The starting design is a nanobody modelled against acetyl-CoA carboxylase from Pediococcus argentinicus, possibly a single domain of that enzyme. Residues are numbered sequentially along each chain, without an antibody numbering scheme.

Target sequence: MNDDISIIWGRVEQLFKHKYQTMYWIEVYNDRFDDTYNFFFYAKEKFGRQRSIPLHTVKDYHLEHLEGIIDELKKRTQLTIKFGGFDKLYWPKSQKLIQRKASEVE

Starting nanobody: DVQLQASGGGSVQAGGSLRLSCVASQNVLSNFPGGWYRQVPGSQRERVALIAFDDTEYAGSVEGRFTISRDNAKNSIYLQMNNLKPEDSAVYYCRAVTFKEYWGQGTQVTVSS

Folding the sequences together gives this model.
């Protein structure tokens, strides 16, 4: 089993409470200093402060592995996933440029 | 603005111990990825110890001698350094990683034979 996705999704499920007037999203940070991918959960209430909550640090520093995690996350959630520190990098399987973007809300 | 304040460095003879502290001005060290790094002049900073949640990892050269820990209530991380060697002499920096990175100003550790 891929322990990374299980940990990430399990913590997202615990944190995502569908509160009124609250935006939620996930950020993935490419830590080129530690050779890790860091996942964070964000919640922003309309008239409140933004909260950042760590989800998991992926130590398997291969972009193909990360792409697999992202693909699995997108099957399980509609939350926006934003990427930081991936400038000029491409996903190995899809060959698409990795850019900071909002996921579509359905 | 977030500031990390590193302290606890000093001079010690080989075989001795020191305890480094890093205190954050905001809550950026509670379960967030962070750690300790060291640098000698003319070299790149090297990883010494990492912490995220309760998961820790050490450079091979310090494993068994150094211990990283965290006190979420004090917004702090620590590095306990035992059985110090002259090659451990360096400026030690703490780091916190959120949606961006933060660095402490460094604290000097000098180990004499």
């Amino acid at each position: 089993m891929n322990d990374d996705i299980s940990i990430i999704w399990g913590r997202v499920e615990q944190l995502f409470k569908h509160k009124y007037q609250t935006m939620y999203w996930i950020e993935v940070y490419n830590d080129r200093f530690d050779d890790t991918y860091n996942f964070f959960f964000y919640a922003k209430e309309k008239f409140g402060r933004q909260r950042s909550i760590p989800l998991h640090t992926v130590k398997d520093y291969h972009l193909e592995h990360l792409e697999g995690i992202i693909d699995e996350l997108k099957k399980r959630t509609q939350l926006t996933i934003k990427f930081g520190g991936f400038d000029k990098l491409y996903w190995p399987k899809s060959q698409k440029l990795i850019q900071r973007k909002a996921s579509e809300v359905e | 603005d977030v500031q990390l304040q590193a302290s606890g460095g000093g001079s010690v003879q080989a075989g001795g111990s020191l305890r480094l502290s890093c205190v954050a001005s905001q809550n950026v060290l509670s379960n967030f990825p962070g750690g300790w790094y060291r640098q000698v002049p003319g070299s790149q900073r090297e990883r010494v110890a990492l912490i995220a949640f309760d998961d820790t990892e050490y450079a091979g050269s310090v494993e068994g001698r150094f211990t990283i820990s965290r006190d979420n209530a004090k917004n702090s991380i620590y590095l306990q350094m035992n059985n110090l060697k002259p090659e451990d002499s360096a400026v030690y920096y703490c780091r916190a990683v959120t949606f961006k990175e933060y660095w402490g100003q460094g604290t000097q550790v000098t180990v004499s034979s």

The nanobody lies across the target's strands and a neighbouring loop. In CDR1, Phe32 and Pro33 rest on the strands around target Phe40. In CDR2, Phe53 touches target Arg11, Pro54 and Leu55, while Asp55 and Glu57 pair with target Lys59. In CDR3, Val97 lies against target Tyr29, and Arg95 forms salt bridges with target Asp31 and Asp34. Framework residues, including Tyr37, Arg47 and Trp103, gather around target Phe33 and Asp34.

Every structure and outcome here comes from computation, with no laboratory measurement behind it. Each round mutates the best design so far and is judged against it.

## Round 1: positions 97, 98 and 101

What happens when CDR3 takes p.Val97Leu, p.Thr98Asp and p.Glu101Val together? Val97 sits against target Tyr29, Thr98 grazes target Tyr29 and Phe40, and Glu101 only brushes that tyrosine.

Predicted affinity decreases sharply, and the starting design stays. The variant has no reliable pose, so there are no new contacts to read, and no single mutation can be blamed.

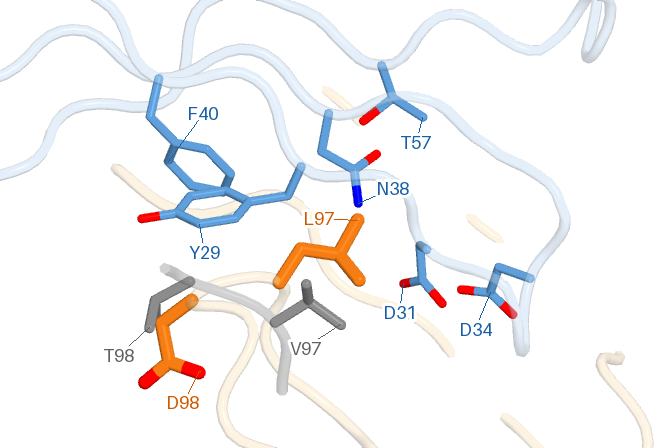
Close-up of p.Val97Leu and p.Thr98Asp near target Tyr29 and Phe40, with old side chains in gray, new ones in orange and target residues in blue. Here and below, any dashes link polar atoms that lie close in one sampled model; some don't hold up in repeat predictions, and the text doesn't count them.

## Round 2: position 97

How does p.Val97Ile fare alone, adding one carbon to the side chain that meets target Tyr29?

The modelled interaction gets much weaker, and valine is kept. Again the nanobody cannot be placed with confidence. The cause is unclear, but even a chemically conservative swap can matter here.

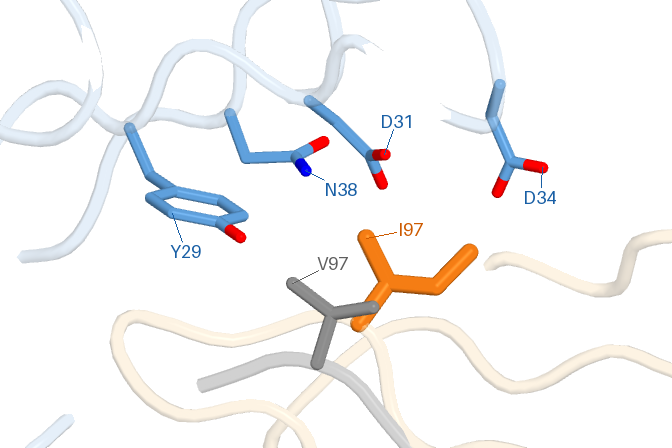
p.Val97Ile near target Tyr29 and Asp31, with the variant laid onto the earlier design's pose.

## Round 3: positions 33, 55 and 99

What follows from p.Pro33Lys, p.Asp55Gln and p.Phe99Arg, one in each CDR? Pro33 touches target Asn38 and Phe40, Asp55 pairs with target Lys59, and Phe99 skims target Glu27, Tyr29 and Tyr42.

Predicted affinity increases, and all three mutations are carried forward. Lys33 forms salt bridges with target Asp31 and Asp34 and hydrogen bonds with target Thr36 and Asn38. Arg99 pairs with target Glu27 and lies against both tyrosines, while Gln55 merely grazes target Arg11. The pose shifts, with Phe32 losing its packing and Asn31 meeting target Ser52. Positive charges plausibly suit this acidic surface, though the round cannot divide the credit.

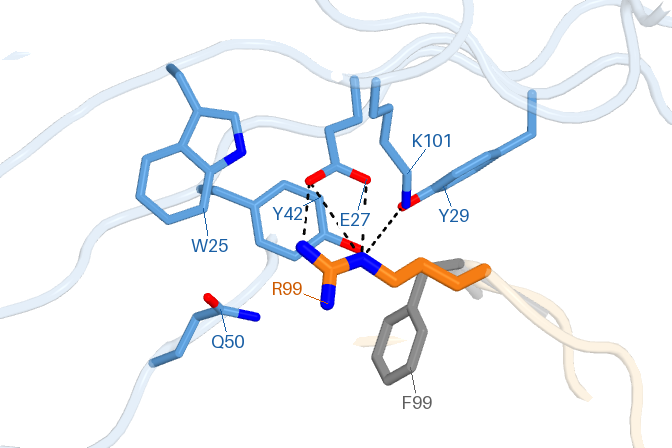
p.Phe99Arg beside target Glu27, Tyr29 and Tyr42.

## Round 4: position 27

What does p.Asn27Trp do at a CDR1 position with no lasting target contact?

The modelled interaction gets stronger, so Trp27 joins the best design so far. The tryptophan makes no steady contact either, and Lys33 loses its links to target Asp34 and Thr36. The contacts do not explain the gain, though an effect on loop shape is possible.

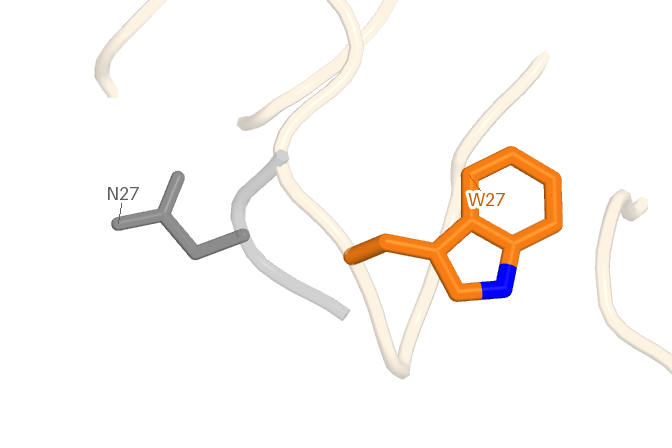
p.Asn27Trp with the old binder laid onto the new pose and no target residue close enough to draw.

## Round 5: position 52

In CDR2, Ala52 rests on target Pro54. What does the longer, acidic side chain of p.Ala52Glu bring?

Predicted affinity is essentially unchanged, and alanine stays. Glu52 reaches target Pro54, His56 and Thr57, hydrogen bonding to the threonine. The cost of drawing a carboxylate out of water may cancel what those contacts offer.

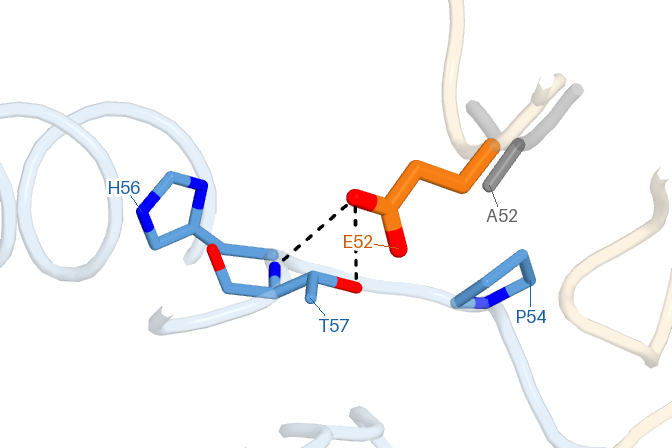
p.Ala52Glu beside target Pro54, His56 and Thr57.

## Round 6: positions 52, 53 and 100

How do p.Ala52Tyr, p.Phe53Ile and p.Lys100Leu work together? Ala52 touches target Pro54, Phe53 lies against target Arg11 and Ile53, and Lys100 in CDR3 brushes target Tyr29.

A large decrease in predicted affinity rules out the set. Tyr52 meets target Thr57, Ile53 of the binder touches target Pro54 in place of the old partners, and Leu100 holds no contact. Losing an aromatic ring beside the target's arginine could be costly, but the mutations are not separated here.

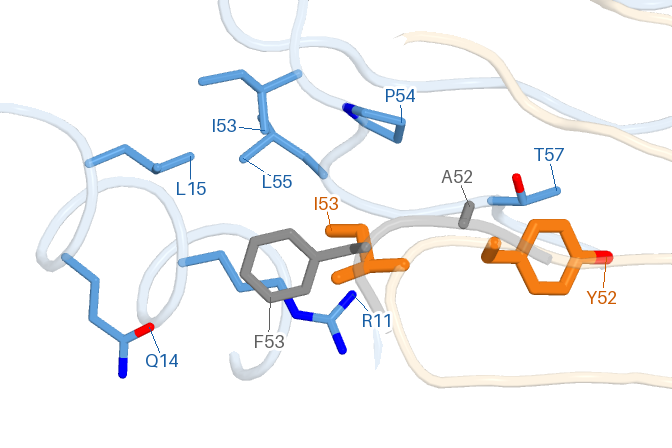
p.Phe53Ile and p.Ala52Tyr near target Arg11, Ile53, Pro54 and Thr57.

## Round 7: position 95

At the base of CDR3, Arg95 pairs with target Asp31 and Asp34 and leans on target Phe33. What is the effect of p.Arg95Thr?

The modelled interaction gets far weaker, and arginine remains. No dependable pose emerges. Threonine is short and neutral, so it probably cannot reach the aspartates or balance their charge.

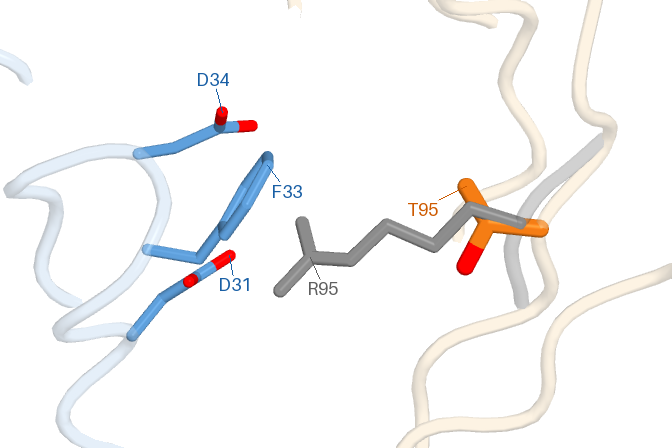
p.Arg95Thr near target Asp31, Phe33 and Asp34, with the variant laid onto the earlier design's pose.

## Round 8: positions 53, 55 and 97

What comes of p.Phe53Leu, p.Gln55Arg and p.Val97Phe? Phe53 contacts target Arg11 and Ile53, Gln55 grazes the same arginine, and Val97 meets target Tyr29.

Predicted affinity decreases, and none is kept. Leu53 retains only target Ile53, while Arg55 brings a positive charge close to target Arg11. Either change might hurt. Phe97 spreads over target Tyr29, Asp31 and Asn38, so size alone is unlikely to explain the isoleucine result in round 2.

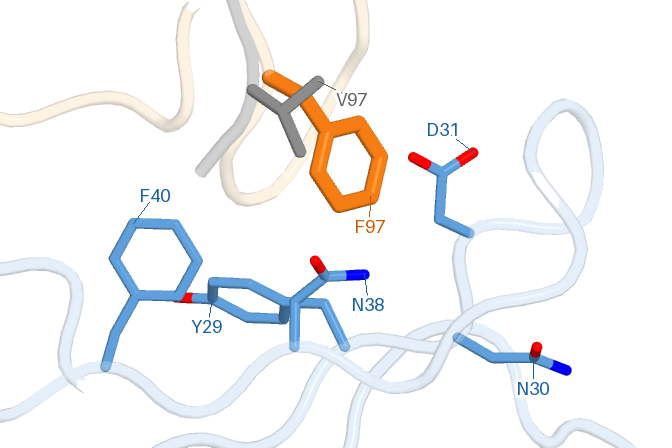
p.Val97Phe among target Tyr29, Asp31, Asn38 and Phe40.

## Round 9: positions 31, 52 and 55

Asn31 lies against target Ser52 with a backbone hydrogen bond, Ala52 touches target Pro54, and Gln55 skims target Arg11. How does the design respond to p.Asn31Leu, p.Ala52Asn and p.Gln55Trp?

The modelled interaction gets weaker, leaving the best design so far in place. Leu31 keeps the backbone bond but now rests on target Pro54. Asn52 hydrogen bonds to target Thr57, which Trp55 also touches. These contacts reveal no clear culprit.

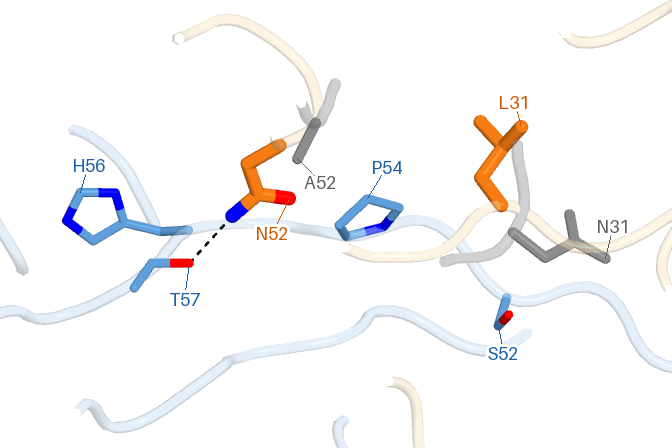
p.Asn31Leu and p.Ala52Asn near target Ser52, Pro54 and Thr57.

## Round 10: position 33

Lys33 currently hydrogen bonds to target Asn38. What if p.Lys33Pro restores the original residue?

Predicted affinity decreases steeply, so lysine stays. Pro33 settles on target Asn38 and Phe40, and the pose shifts: Phe32 regains its starting contacts, while Asn31 leaves target Ser52. Lysine probably helps set the newer arrangement, through polar contacts that proline cannot offer or through a less constrained backbone.

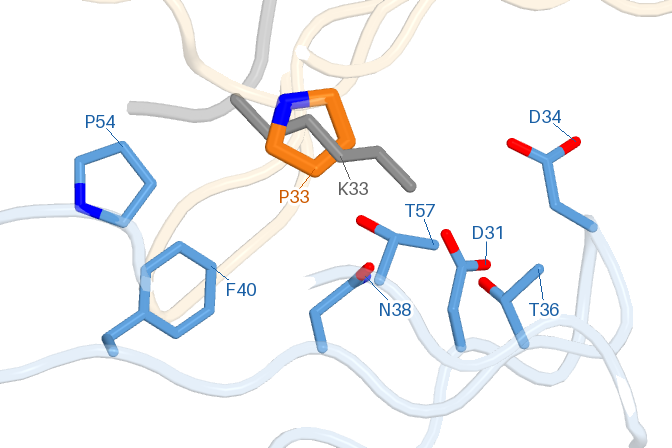
p.Lys33Pro near target Asp34, Asn38, Phe40 and Thr57.

## Round 11: position 32

In CDR1, Phe32 makes only glancing contact with target Phe40 and Pro54. Where does p.Phe32His lead?

The result is a much weaker modelled interaction, and phenylalanine is retained. His32 packs against target Phe40, Ser52 and Pro54 and hydrogen bonds to the serine. However, Asn31 loses that serine and Lys33 loses target Asn38. A residue can gain contacts while apparently displacing more useful ones nearby.

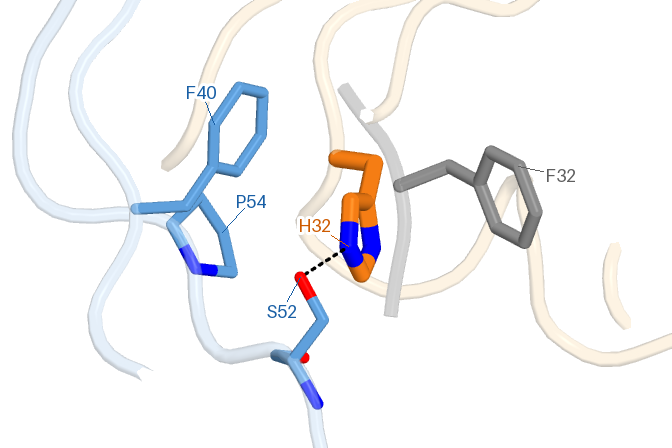
p.Phe32His beside target Phe40, Ser52 and Pro54.

## Round 12: position 99

Arg99 forms a salt bridge with target Glu27 and lies against target Tyr42. What changes with p.Arg99Met, which is also long but uncharged?

Predicted affinity decreases, and arginine keeps its place. Met99 touches target Glu27 and Tyr29, but the salt bridge and the Tyr42 contact are gone. This suggests that charge matters here as well as reach.

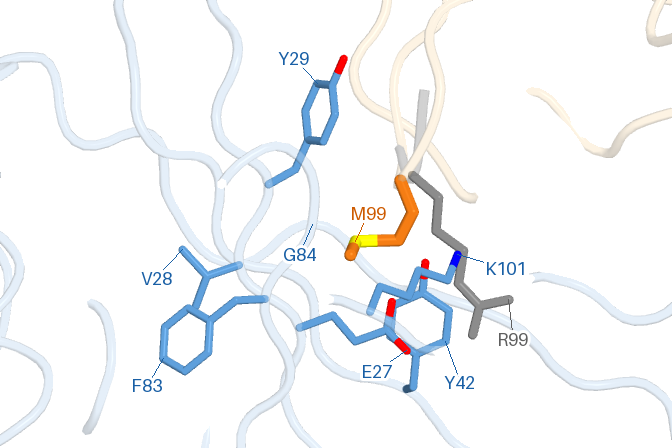
p.Arg99Met near target Glu27, Tyr29 and Tyr42.

## Round 13: position 52

What does p.Ala52Tyr do by itself, replacing the methyl group that touches target Pro54?

The modelled interaction gets stronger, and Tyr52 is carried forward. Its ring covers target Pro54 and His56, both plausible partners for a flat aromatic surface. Elsewhere, Lys100 meets target Glu106, and Arg47 loses its salt bridge to target Asp34. The loss in round 6 therefore seems to come from the accompanying mutations or from their combination with tyrosine.

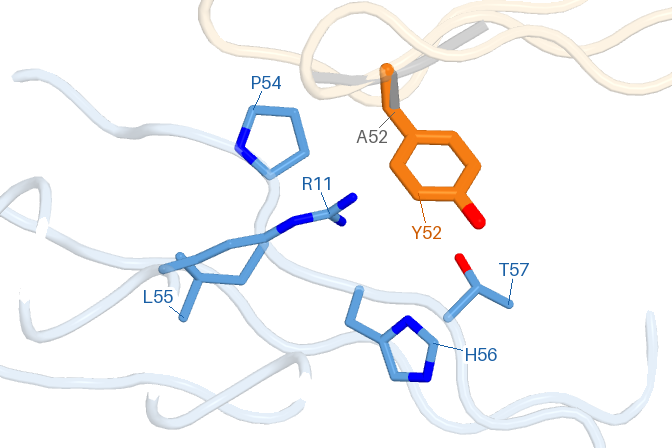
p.Ala52Tyr beside target Pro54, His56 and Thr57.

## Round 14: positions 33, 53 and 101

How do p.Lys33Leu, p.Phe53Glu and p.Glu101Ile play out? Lys33 now hydrogen bonds to target Asn38 and Thr57, Phe53 lies against target Arg11, Leu15 and Ile53, and Glu101 sits near the like charge of target Asp31.

Predicted affinity decreases greatly, and the set is dropped. No trustworthy pose is found. Any relief of repulsion at position 101 may be outweighed by losing lysine's hydrogen bonds and putting a charge on a partly hydrophobic patch.

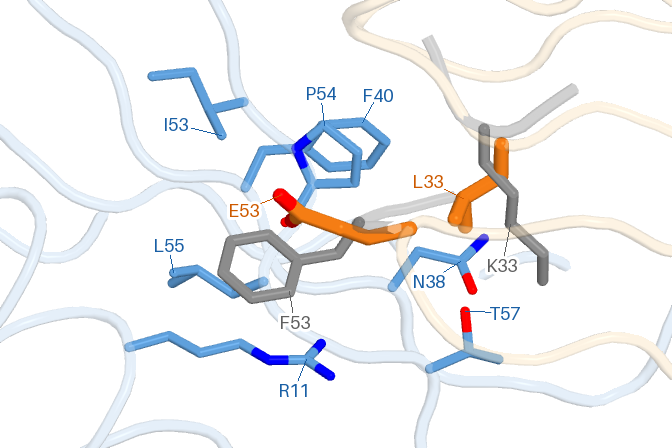
p.Lys33Leu and p.Phe53Glu near target Arg11, Asn38, Ile53 and Thr57.

## Round 15: position 31

Asn31 touches target Ser52 and bonds to it through the backbone. What happens with p.Asn31Phe?

The modelled interaction gets far weaker, so asparagine stays. Phe31 finds no steady partner, the pose shifts, and Lys33 trades target Asn38 and Thr57 for Asp34 and Thr36. Leucine preserved the backbone bond in round 9, so the bulkier ring may be what unseats the loop.

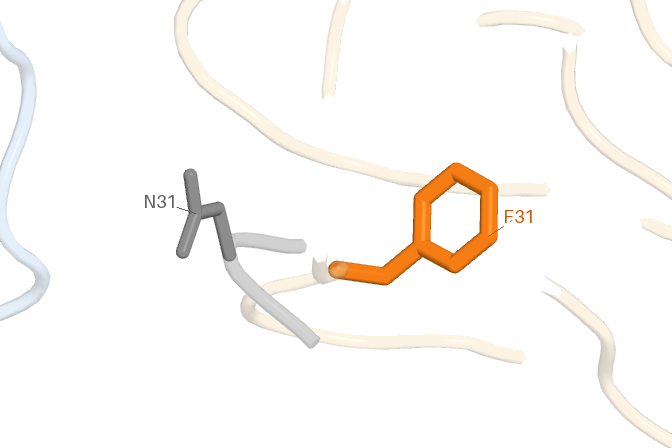
p.Asn31Phe with the old binder laid onto the new pose and no target residue close enough to draw.

## Round 16: position 33

With Tyr52 present and Lys33 bonded to target Asn38 and Thr57, how does p.Lys33Pro fare?

Once more predicted affinity decreases sharply, and lysine is kept. Pro33 touches target Phe40, Asn31 loses target Ser52, and Tyr52 moves from target Pro54 to Lys59. Position 33 appears to influence how both CDR1 and CDR2 sit.

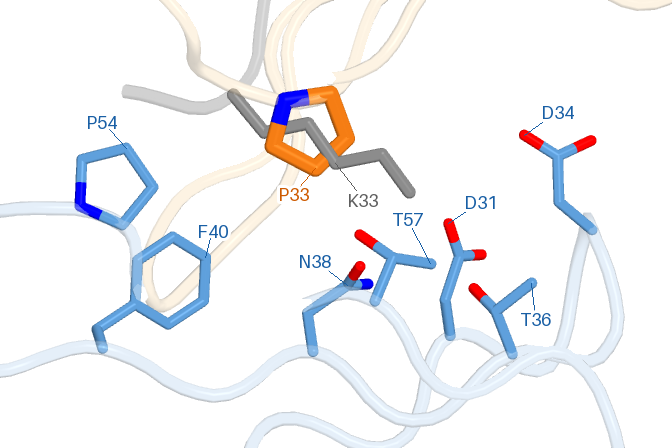
p.Lys33Pro near target Asn38, Phe40, Pro54 and Thr57.

## Round 17: position 52

Tyr52 covers target Pro54 and His56. What difference does p.Tyr52Leu make?

The modelled interaction gets weaker, and tyrosine remains. Leu52 touches the same residues, but Lys33 loses its hydrogen bond to target Thr57, as does Arg99 to target Tyr42. A broad ring may fit this surface better than a branched chain.

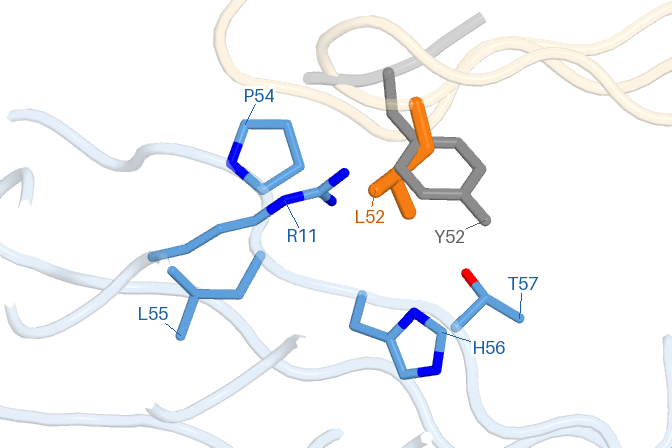
p.Tyr52Leu beside target Pro54 and His56.

## Round 18: position 95

Arg95 still pairs with target Asp31 and Asp34 and rests on target Phe33. What follows when p.Arg95Gly removes the side chain?

Predicted affinity decreases heavily, and arginine stays. As with threonine, the complex has no reliable pose. Both replacements remove charge and reach, which suggests that this arginine anchors the nanobody.

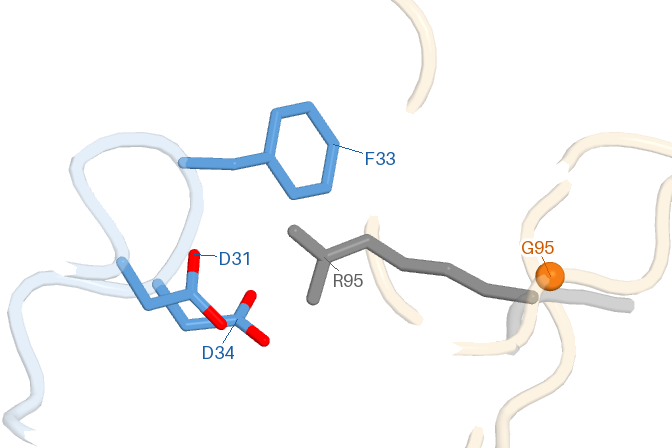
p.Arg95Gly near target Asp31, Phe33 and Asp34.

## What this target wants

The best design overall comes from round 13 and carries p.Asn27Trp, p.Pro33Lys, p.Ala52Tyr, p.Asp55Gln and p.Phe99Arg. Its interface is modelled with confidence, and its predicted affinity is far higher than that of the starting design.

Final nanobody: DVQLQASGGGSVQAGGSLRLSCVASQWVLSNFKGGWYRQVPGSQRERVALIYFDQTEYAGSVEGRFTISRDNAKNSIYLQMNNLKPEDSAVYYCRAVTRKEYWGQGTQVTVSS

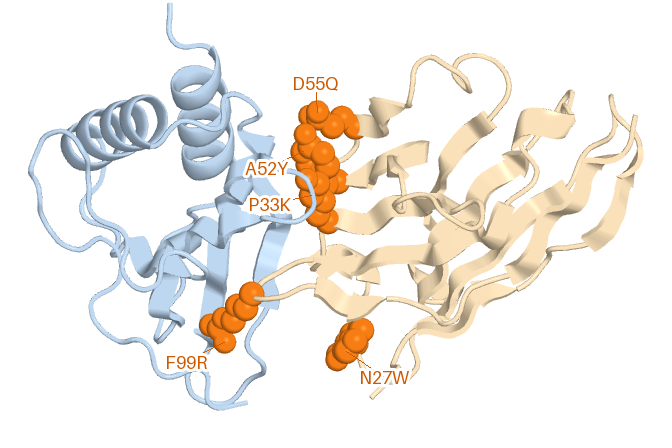
The whole final complex, with the target in pale blue, the binder in pale orange and side chains that differ from the start as orange spheres.

The predictions favor long, positive side chains along the target's acidic and polar face: Arg95 at target Asp31 and Asp34, Arg99 at target Glu27, and Lys33 hydrogen bonding to target Asn38 and Thr57. They also favor an aromatic Tyr52 over target Pro54 and His56. Phe53 looks worth keeping against target Arg11, Leu15 and Ile53, although it is only ever changed alongside other residues. Framework Tyr37, Arg45 and Trp103 surround target Phe33, and Glu57 pairs with target Lys59, but these binder positions go untested.

Asn31, Phe32 and Val97 are preferred to their single replacements, and Trp27 is favored for reasons the contacts leave open. The predictions argue against short neutral residues at binder position 95, proline at 33, phenylalanine at 31, histidine at 32, isoleucine at 97 and loss of charge at 99. More tentatively, they discourage a positive charge at 55, beside target Arg11. Extra contacts alone do not ensure higher predicted affinity, particularly when they disturb those that hold CDR1 in place.